Interviewer: A methionine on a target loop marks this site, alongside nonpolar residues from a strand, another loop and a helix. The target is an SRPBCC domain-containing protein from Alphaproteobacteria, and its partner is a 63-residue minibinder.

Target: MPANPNATSSGYILDRPANTIRFERDFDGSPDQSFQAWTRPEHVTQWWDATGKPLLRCDIDLRVGGKFAFVAQDHPEMPFAGVYREIVPGERLIFDAIGAIGRVTWEKRGPGTHMVVEIACASAEQMEQFVQAGVHAGTSTTLDNLVRHLGKNEAALSA

Starting binder: SIENRIFRLRLEKNDGEVETFPLRPTDGSLFLLIQLWAESKDLTEESKKSIDDMFNFFVKELQ

Computed backbone of the complex, before any changes:
């Protein structure tokens, strides 16, 4: 049987039985470099917005129970805000936002990294609302921006 | 064109507090409506319906 009959060429998978939107990316950098790009405001500001514009503000309190808020240029009154649930550098980042759970995992694969990002929705209804609002397509674009950012910024991310 | 029009969403909490949001029919406004829905437990039922109605209206306008 096919491993994932819902797979698409658009860089996301709609896993409706699990109420989950899943994204997978492979890149040449290390898991820690991607973790730094997800958690350092000077990096997040450059890749997070799907339109490619830098964020106006990026607040991160990087601890379990810490809050974050990302403010896009086109929507200054609508921060993307949430709370960190798990932080394991270079391995796992889990957070709450907009009633869903965001989950990022990294696995070293040869000289590069396999990254999995999941949006675990609270219900089938929430998942369909996310799809109607284009969250899957927008997130796919932001992750492409991230991979591009990682390629351009290897030296800065080596700390 | 309708994408430049501002639609005002008035939300009332169960305790009587009122907040108004100026929205244009954009993908960003759809995302805001999702956020407002996720935080709507303290809103009147009429306000929850208004969020849902605005979301569906904007979905149609953006297609």
């Amino acid at each position: 049987m096919p491993a994932n009959p819902n797979a698409t060429s658009s860089g996301y998978i709609l896993d409706r039985p699990a109420n989950t939107i899943r994204f997978e990316r492979d890149f040449d950098g290390s898991p820690d470099q991607s973790f730094q790009a997800w958690t350092r405001p000077e990096h997040v500001t450059q890749w997070w917005d799907a339109t490619g514009k830098p964020l106006l503000r990026c607040d991160i309190d990087l601890r379990v129970g810490g809050k974050f808020a990302f403010v896009a240029q086109d929507h200054p009154e609508m921060p993307f805000a949430g709370v960190y649930r798990e932080i394991v550098p270079g391995e796992r980042l889990i957070f709450d936002a907009i009633g869903a759970i965001g989950r990022v995992t990294w696995e070293k694969r040869g000289p590069g990294t396999h990254m999995v990002v999941e949006i675990a929705c609270a219900s089938a209804e929430q998942m369909e609302q996310f799809v109607q609002a284009g969250v899957h397509a927008g997130t796919s674009t932001t992750l492409d921006n991230l991979v591009r950012h990682l390629g351009k910024n290897e030296a800065a991310l080596s700390a | 064109s309708i994408e430049n029009r501002i639609f005002r969403l008035r939300l009332e909490k169960n305790d009587g507090e009122v907040e108004t949001f100026p929205l244009r029919p954009t993908d960003g406004s759809l995302f805001l409506l999702i956020q407002l829905w996720a935080e709507s437990k303290d809103l009147t039922e009429e306000s929850k319906k208004s969020i849902d109605d605005m979301f569906n209206f904007f979905v149609k306008e953006l297609q």

How do they meet?

Designer: All structures and binding effects here are computed, not measured, and may be mistaken. On binder helix 1, L30 meets target A133, F31 meets F80, I98 and V135, and L32 lies against that methionine, M78. Binder I34 touches target Q129 and F130, while Q35 and A38 touch target I98, with Q35 also hydrogen-bonding to the backbone of target P79. From helix 2, F55 reaches target Q129 and Q132. Each mutant is compared with the reference, the best design so far.

Interviewer: Should L32K be considered a gain-of-binding mutant?

Designer: No, it is predicted to lose binding. Leucine rests on target M78, whereas lysine leaves the binder without a reliable placement. A charge probably suits that greasy neighbour poorly.

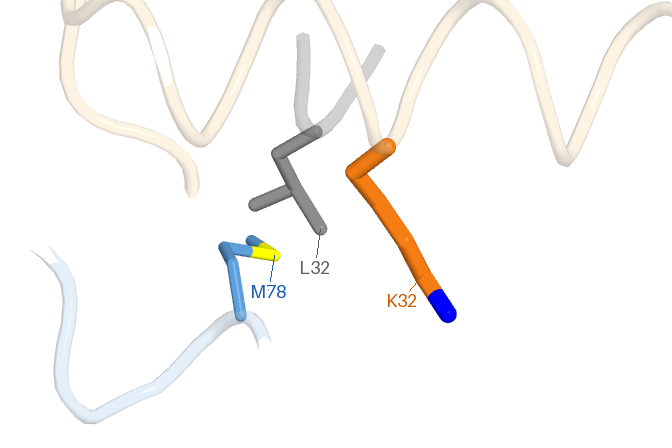
L32K beside target M78, with the old side chain gray, the new one orange and target residues blue. In every panel, a dashed line is a polar contact in that particular model; some don't hold up in repeat predictions, and the text doesn't count them.

Interviewer: Does I34L improve binding?

Designer: Yes, greatly, in the prediction, and it becomes the reference. Both isomers touch target Q129 and F130, so the gain may come from shape: leucine branches farther from the backbone and generally sits more comfortably in a helix.

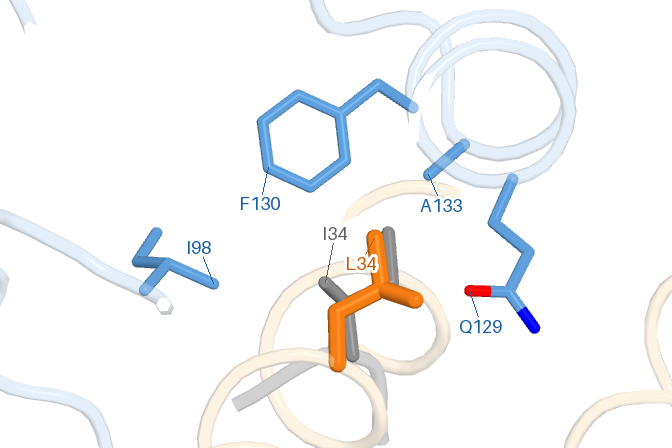
I34L among target I98, Q129, F130 and A133.

Interviewer: If the binder carried L32Y, would binding get stronger?

Designer: No, it is expected to weaken. Tyrosine still meets target M78, but binder Q35 loses its hydrogen bond to target P79, which may explain the cost.

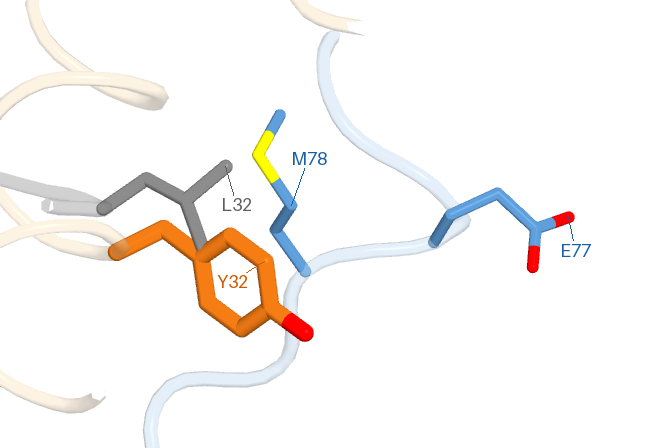
L32Y beside target E77 and M78.

Interviewer: Does D27Y favour binding or disfavour it?

Designer: It favours it, as modelled, and joins L34 in the reference. On helix 1, aspartate only grazes target A133, while tyrosine settles against it. Binder L34 and F55 now reach A133 too, suggesting a snugger enclosure of its methyl group.

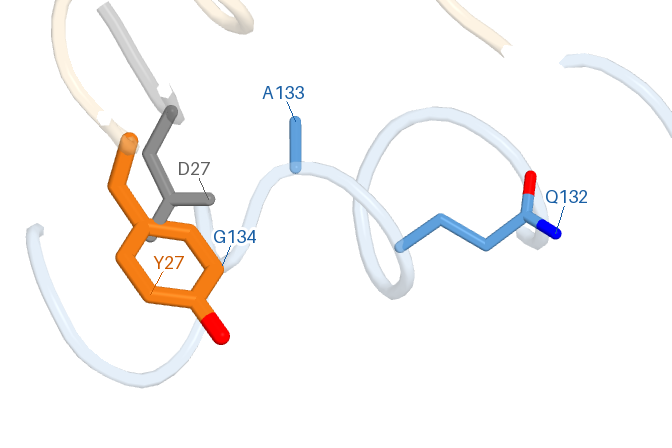
D27Y near target Q132, A133 and G134.

Interviewer: Would the binder bind better or worse after F21I?

Designer: Neither, predicted binding is similar. Neither side chain makes lasting target contact from this position on strand 2, and F21 stays.

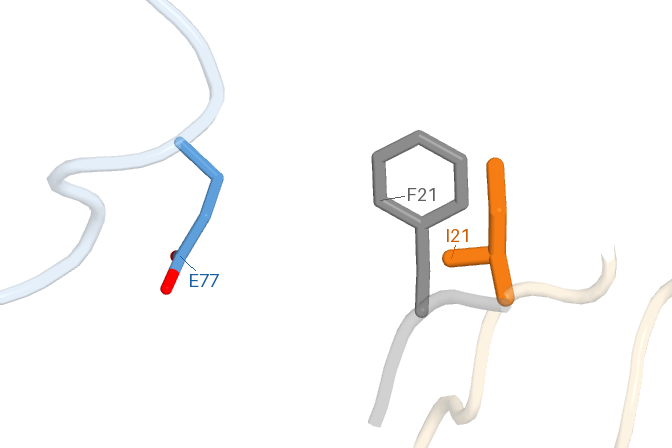
F21I with target E77.

Interviewer: Does G28L count as a gain-of-binding change?

Designer: No, computed binding falls. Leucine on helix 1 leans on target H75, which glycine hardly reaches, but binder L34, Q35 and F55 lose target A133, M78 and Q132, respectively. The added bulk seems to disturb the surrounding fit.

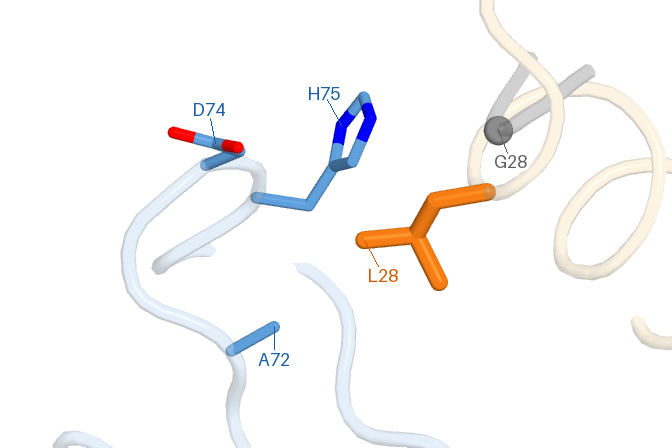
G28L near target A72, D74 and H75.

Interviewer: Does Y27T improve binding?

Designer: No, it makes predicted binding worse. Threonine only brushes target A133, and binder L34 loses that contact too. It is probably too short to replace the ring.

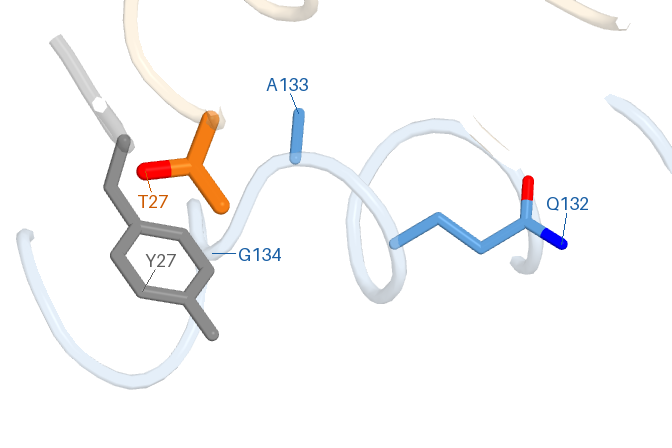
Y27T near target Q132, A133 and G134.

Interviewer: With F31I, would binding get stronger?

Designer: No, it is expected to stay about the same, so F31 remains. Isoleucine keeps target V135 but gives up F80 and I98, and binder L34 loses target A133. New contacts may compensate: binder F21 meets target M78, and binder Q35 hydrogen-bonds to the backbone of target A81.

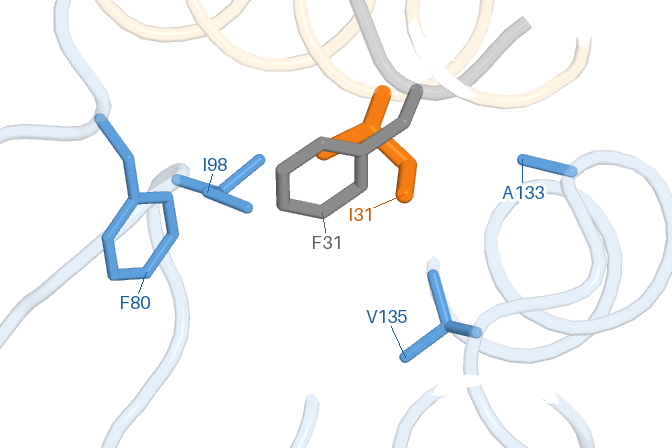
F31I among target F80, I98, A133 and V135.

Interviewer: Does F55Q favour binding or disfavour it?

Designer: It strongly disfavours it in the prediction. Phenylalanine spans target Q129, Q132 and A133, while with glutamine no dependable bound arrangement emerges. A flexible polar side chain apparently cannot replace that broad, flat face.

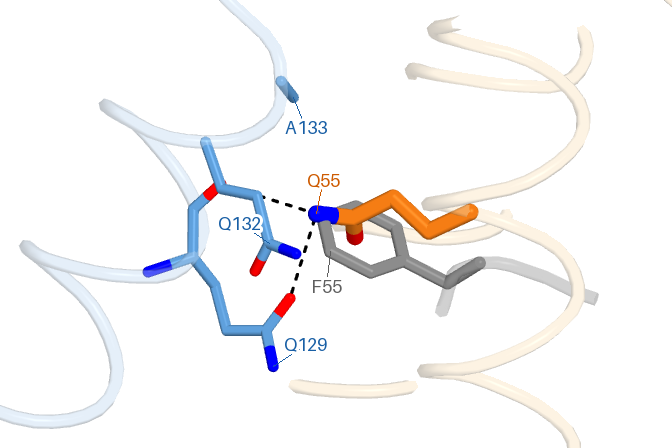
F55Q beside target Q129, Q132 and A133.

Interviewer: Is binding better or worse after Q35R?

Designer: Worse, as modelled. Glutamine touches target M78 and I98 and hydrogen-bonds to the P79 backbone. Arginine merely skims I98, and binder F55 loses target Q132. Arginine can donate hydrogen bonds too, but its length and charge probably fit poorly here.

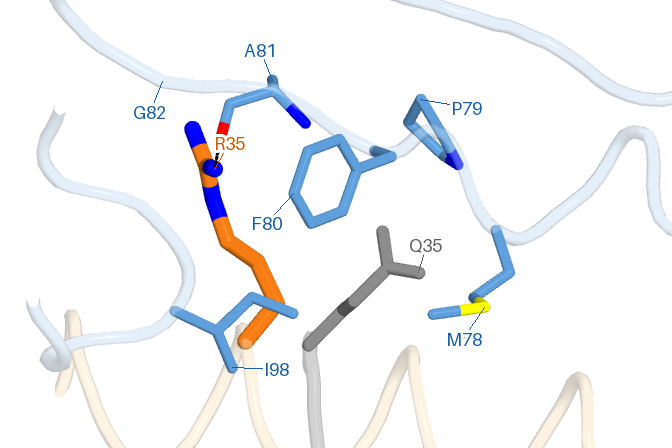
Q35R among target M78, P79, F80 and I98.

Interviewer: Should L34I, with Y27 now present, be considered a gain-of-binding mutant?

Designer: No, the predicted loss is large. Isoleucine keeps target Q129 and F130 but trades A133 for I98, and the binder shifts. Binder W37 gains packing and a hydrogen bond with target E125, yet binder Y27, F31 and Q35 lose target A133, F80 and M78, respectively. Branching here seems to influence how the whole helix sits.

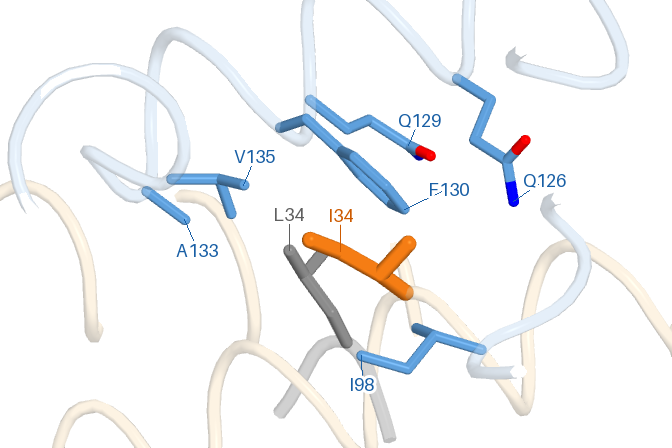
L34I among target I98, Q129, F130 and A133.

Interviewer: Does L34F improve binding?

Designer: No, computed binding is far worse. Leucine fits against target Q129, F130 and A133, whereas phenylalanine leaves the binder's placement uncertain. The ring may be too large for that space.

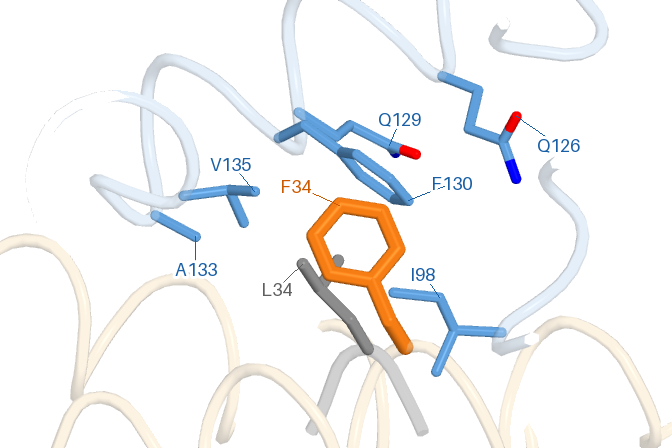
L34F among target I98, Q129, F130 and A133.

Interviewer: If the binder carried A38I, would binding strengthen?

Designer: No, it is predicted to weaken. Either residue touches target I98. Binder L32 picks up target E77, but binder L34 loses target A133 and F55 loses target Q129, suggesting that extra bulk nudges the binder off the target helix.

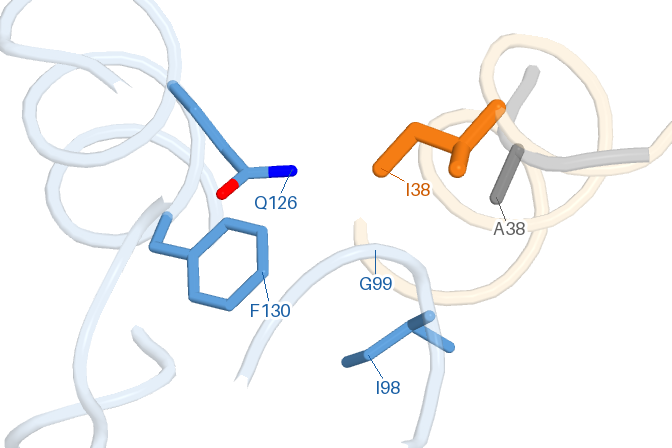
A38I near target I98, G99, Q126 and F130.

Interviewer: Does Y27V favour binding or disfavour it?

Designer: It disfavours it heavily, as computed. Valine scarcely reaches target A133, and binder Q35 loses target I98. Being nonpolar does not appear to be enough without tyrosine's reach.

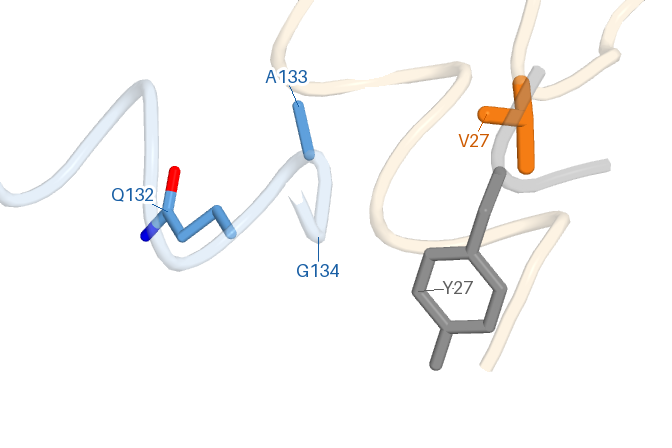
Y27V near target Q132, A133 and G134.

Interviewer: Would the binder bind better or worse after F55L?

Designer: Far worse, by prediction. Leucine retains target Q129 but loses Q132 and A133, and the binder moves. Its W37 now meets target E125 and Q129, hydrogen-bonding to the latter. However, binder Y27 loses target A133, F31 loses target V135, and Q35 loses its backbone hydrogen bond. The ring at position 55 probably helps hold the binder's orientation.

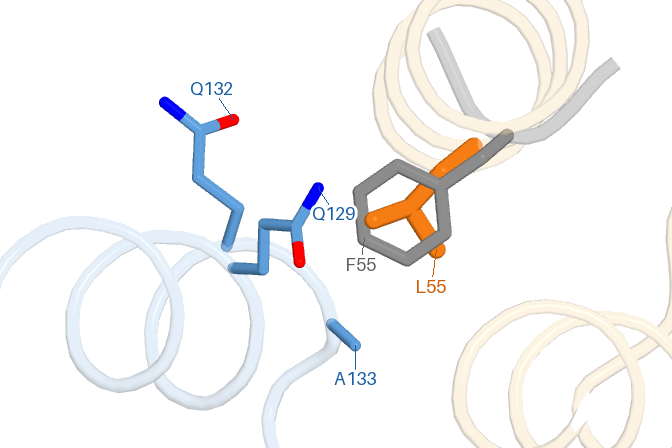
F55L beside target Q129, Q132 and A133.

Interviewer: Is L32F a gain-of-binding change?

Designer: No, it is modelled as neutral, so the reference stands. There, leucine touches target H75 and M78, while phenylalanine keeps only M78. Binder Q35 and L36 lose M78, and L34 loses target A133. The contacts do not explain why this costs so little.

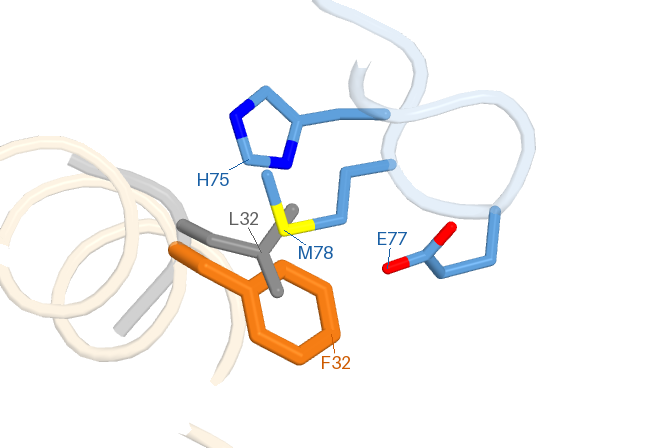
L32F beside target H75, E77 and M78.

Interviewer: Does Y27I improve binding?

Designer: No, predicted binding is much worse. Isoleucine makes only glancing contact with target A133, binder L34 loses that residue, and binder Q35 and L36 lose target M78. Like threonine and valine, it branches next to the backbone and seems a poor substitute for the ring.

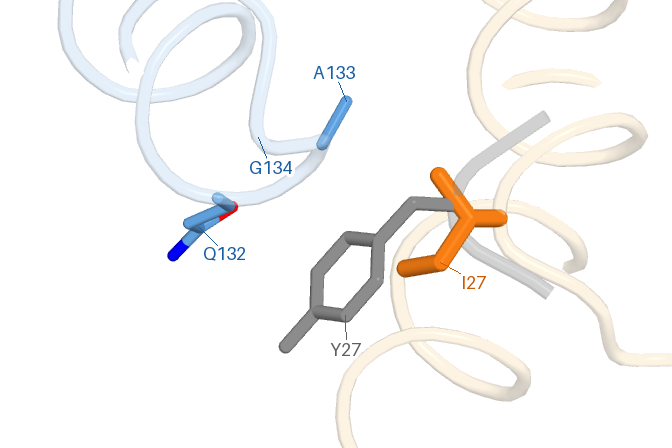
Y27I near target Q132, A133 and G134.

Interviewer: If the binder carried L32I, would binding get stronger?

Designer: Yes, it is expected to, and this mutant becomes the reference. Both isomers touch target H75 and M78, so the contacts leave the gain unexplained. A closer match in shape is one possibility.

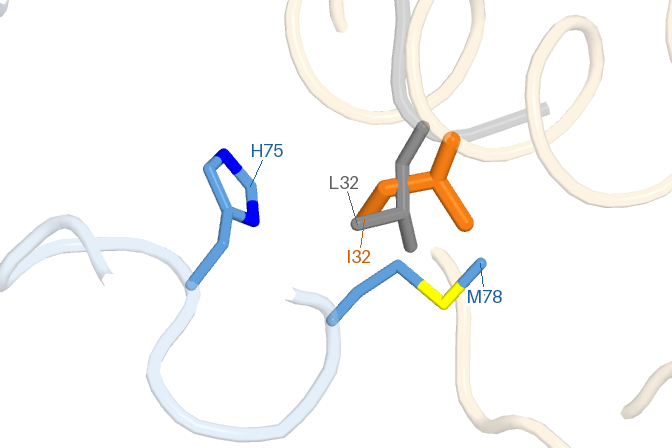
L32I beside target H75 and M78.

Interviewer: Which design ranks best overall?

Designer: The one carrying D27Y+L32I+I34L, predicted to bind far better than the start. Its confidently modelled interface also includes binder L36 against target M78 and binder V59 against target Q132.

Its sequence: SIENRIFRLRLEKNDGEVETFPLRPTYGSLFILLQLWAESKDLTEESKKSIDDMFNFFVKELQ

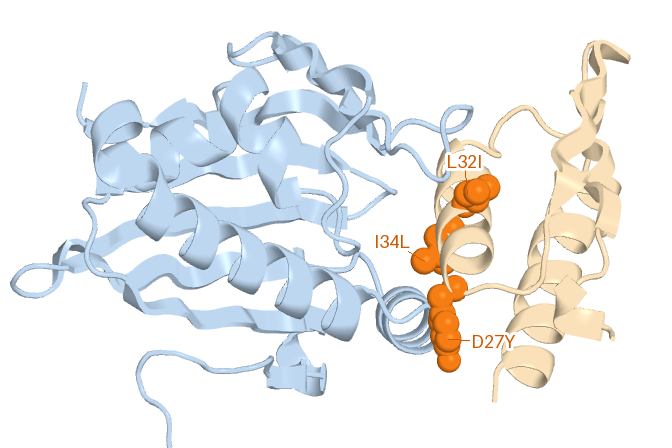
The whole final complex, with the target pale blue, the binder pale orange and the side chains of D27Y+L32I+I34L as orange spheres.

Interviewer: What does this target want from a binder?

Designer: The predictions favour enclosing target A133 and its helix with tyrosine at binder position 27, leucine at 34 and phenylalanine at 55. Along the target's M78 loop, they favour a nonpolar residue at binder position 32, with isoleucine the best tried, and glutamine at 35 for the backbone hydrogen bond. Binder position 31 accepts phenylalanine or isoleucine, as does the peripheral position 21.

On the binder, they argue against lysine or tyrosine at 32, arginine at 35, isoleucine or phenylalanine at 34, and giving up the rings at 27 and 55. They also favour keeping G28 and A38 small, since the larger residues tried there add a contact in one place while losing others across the interface.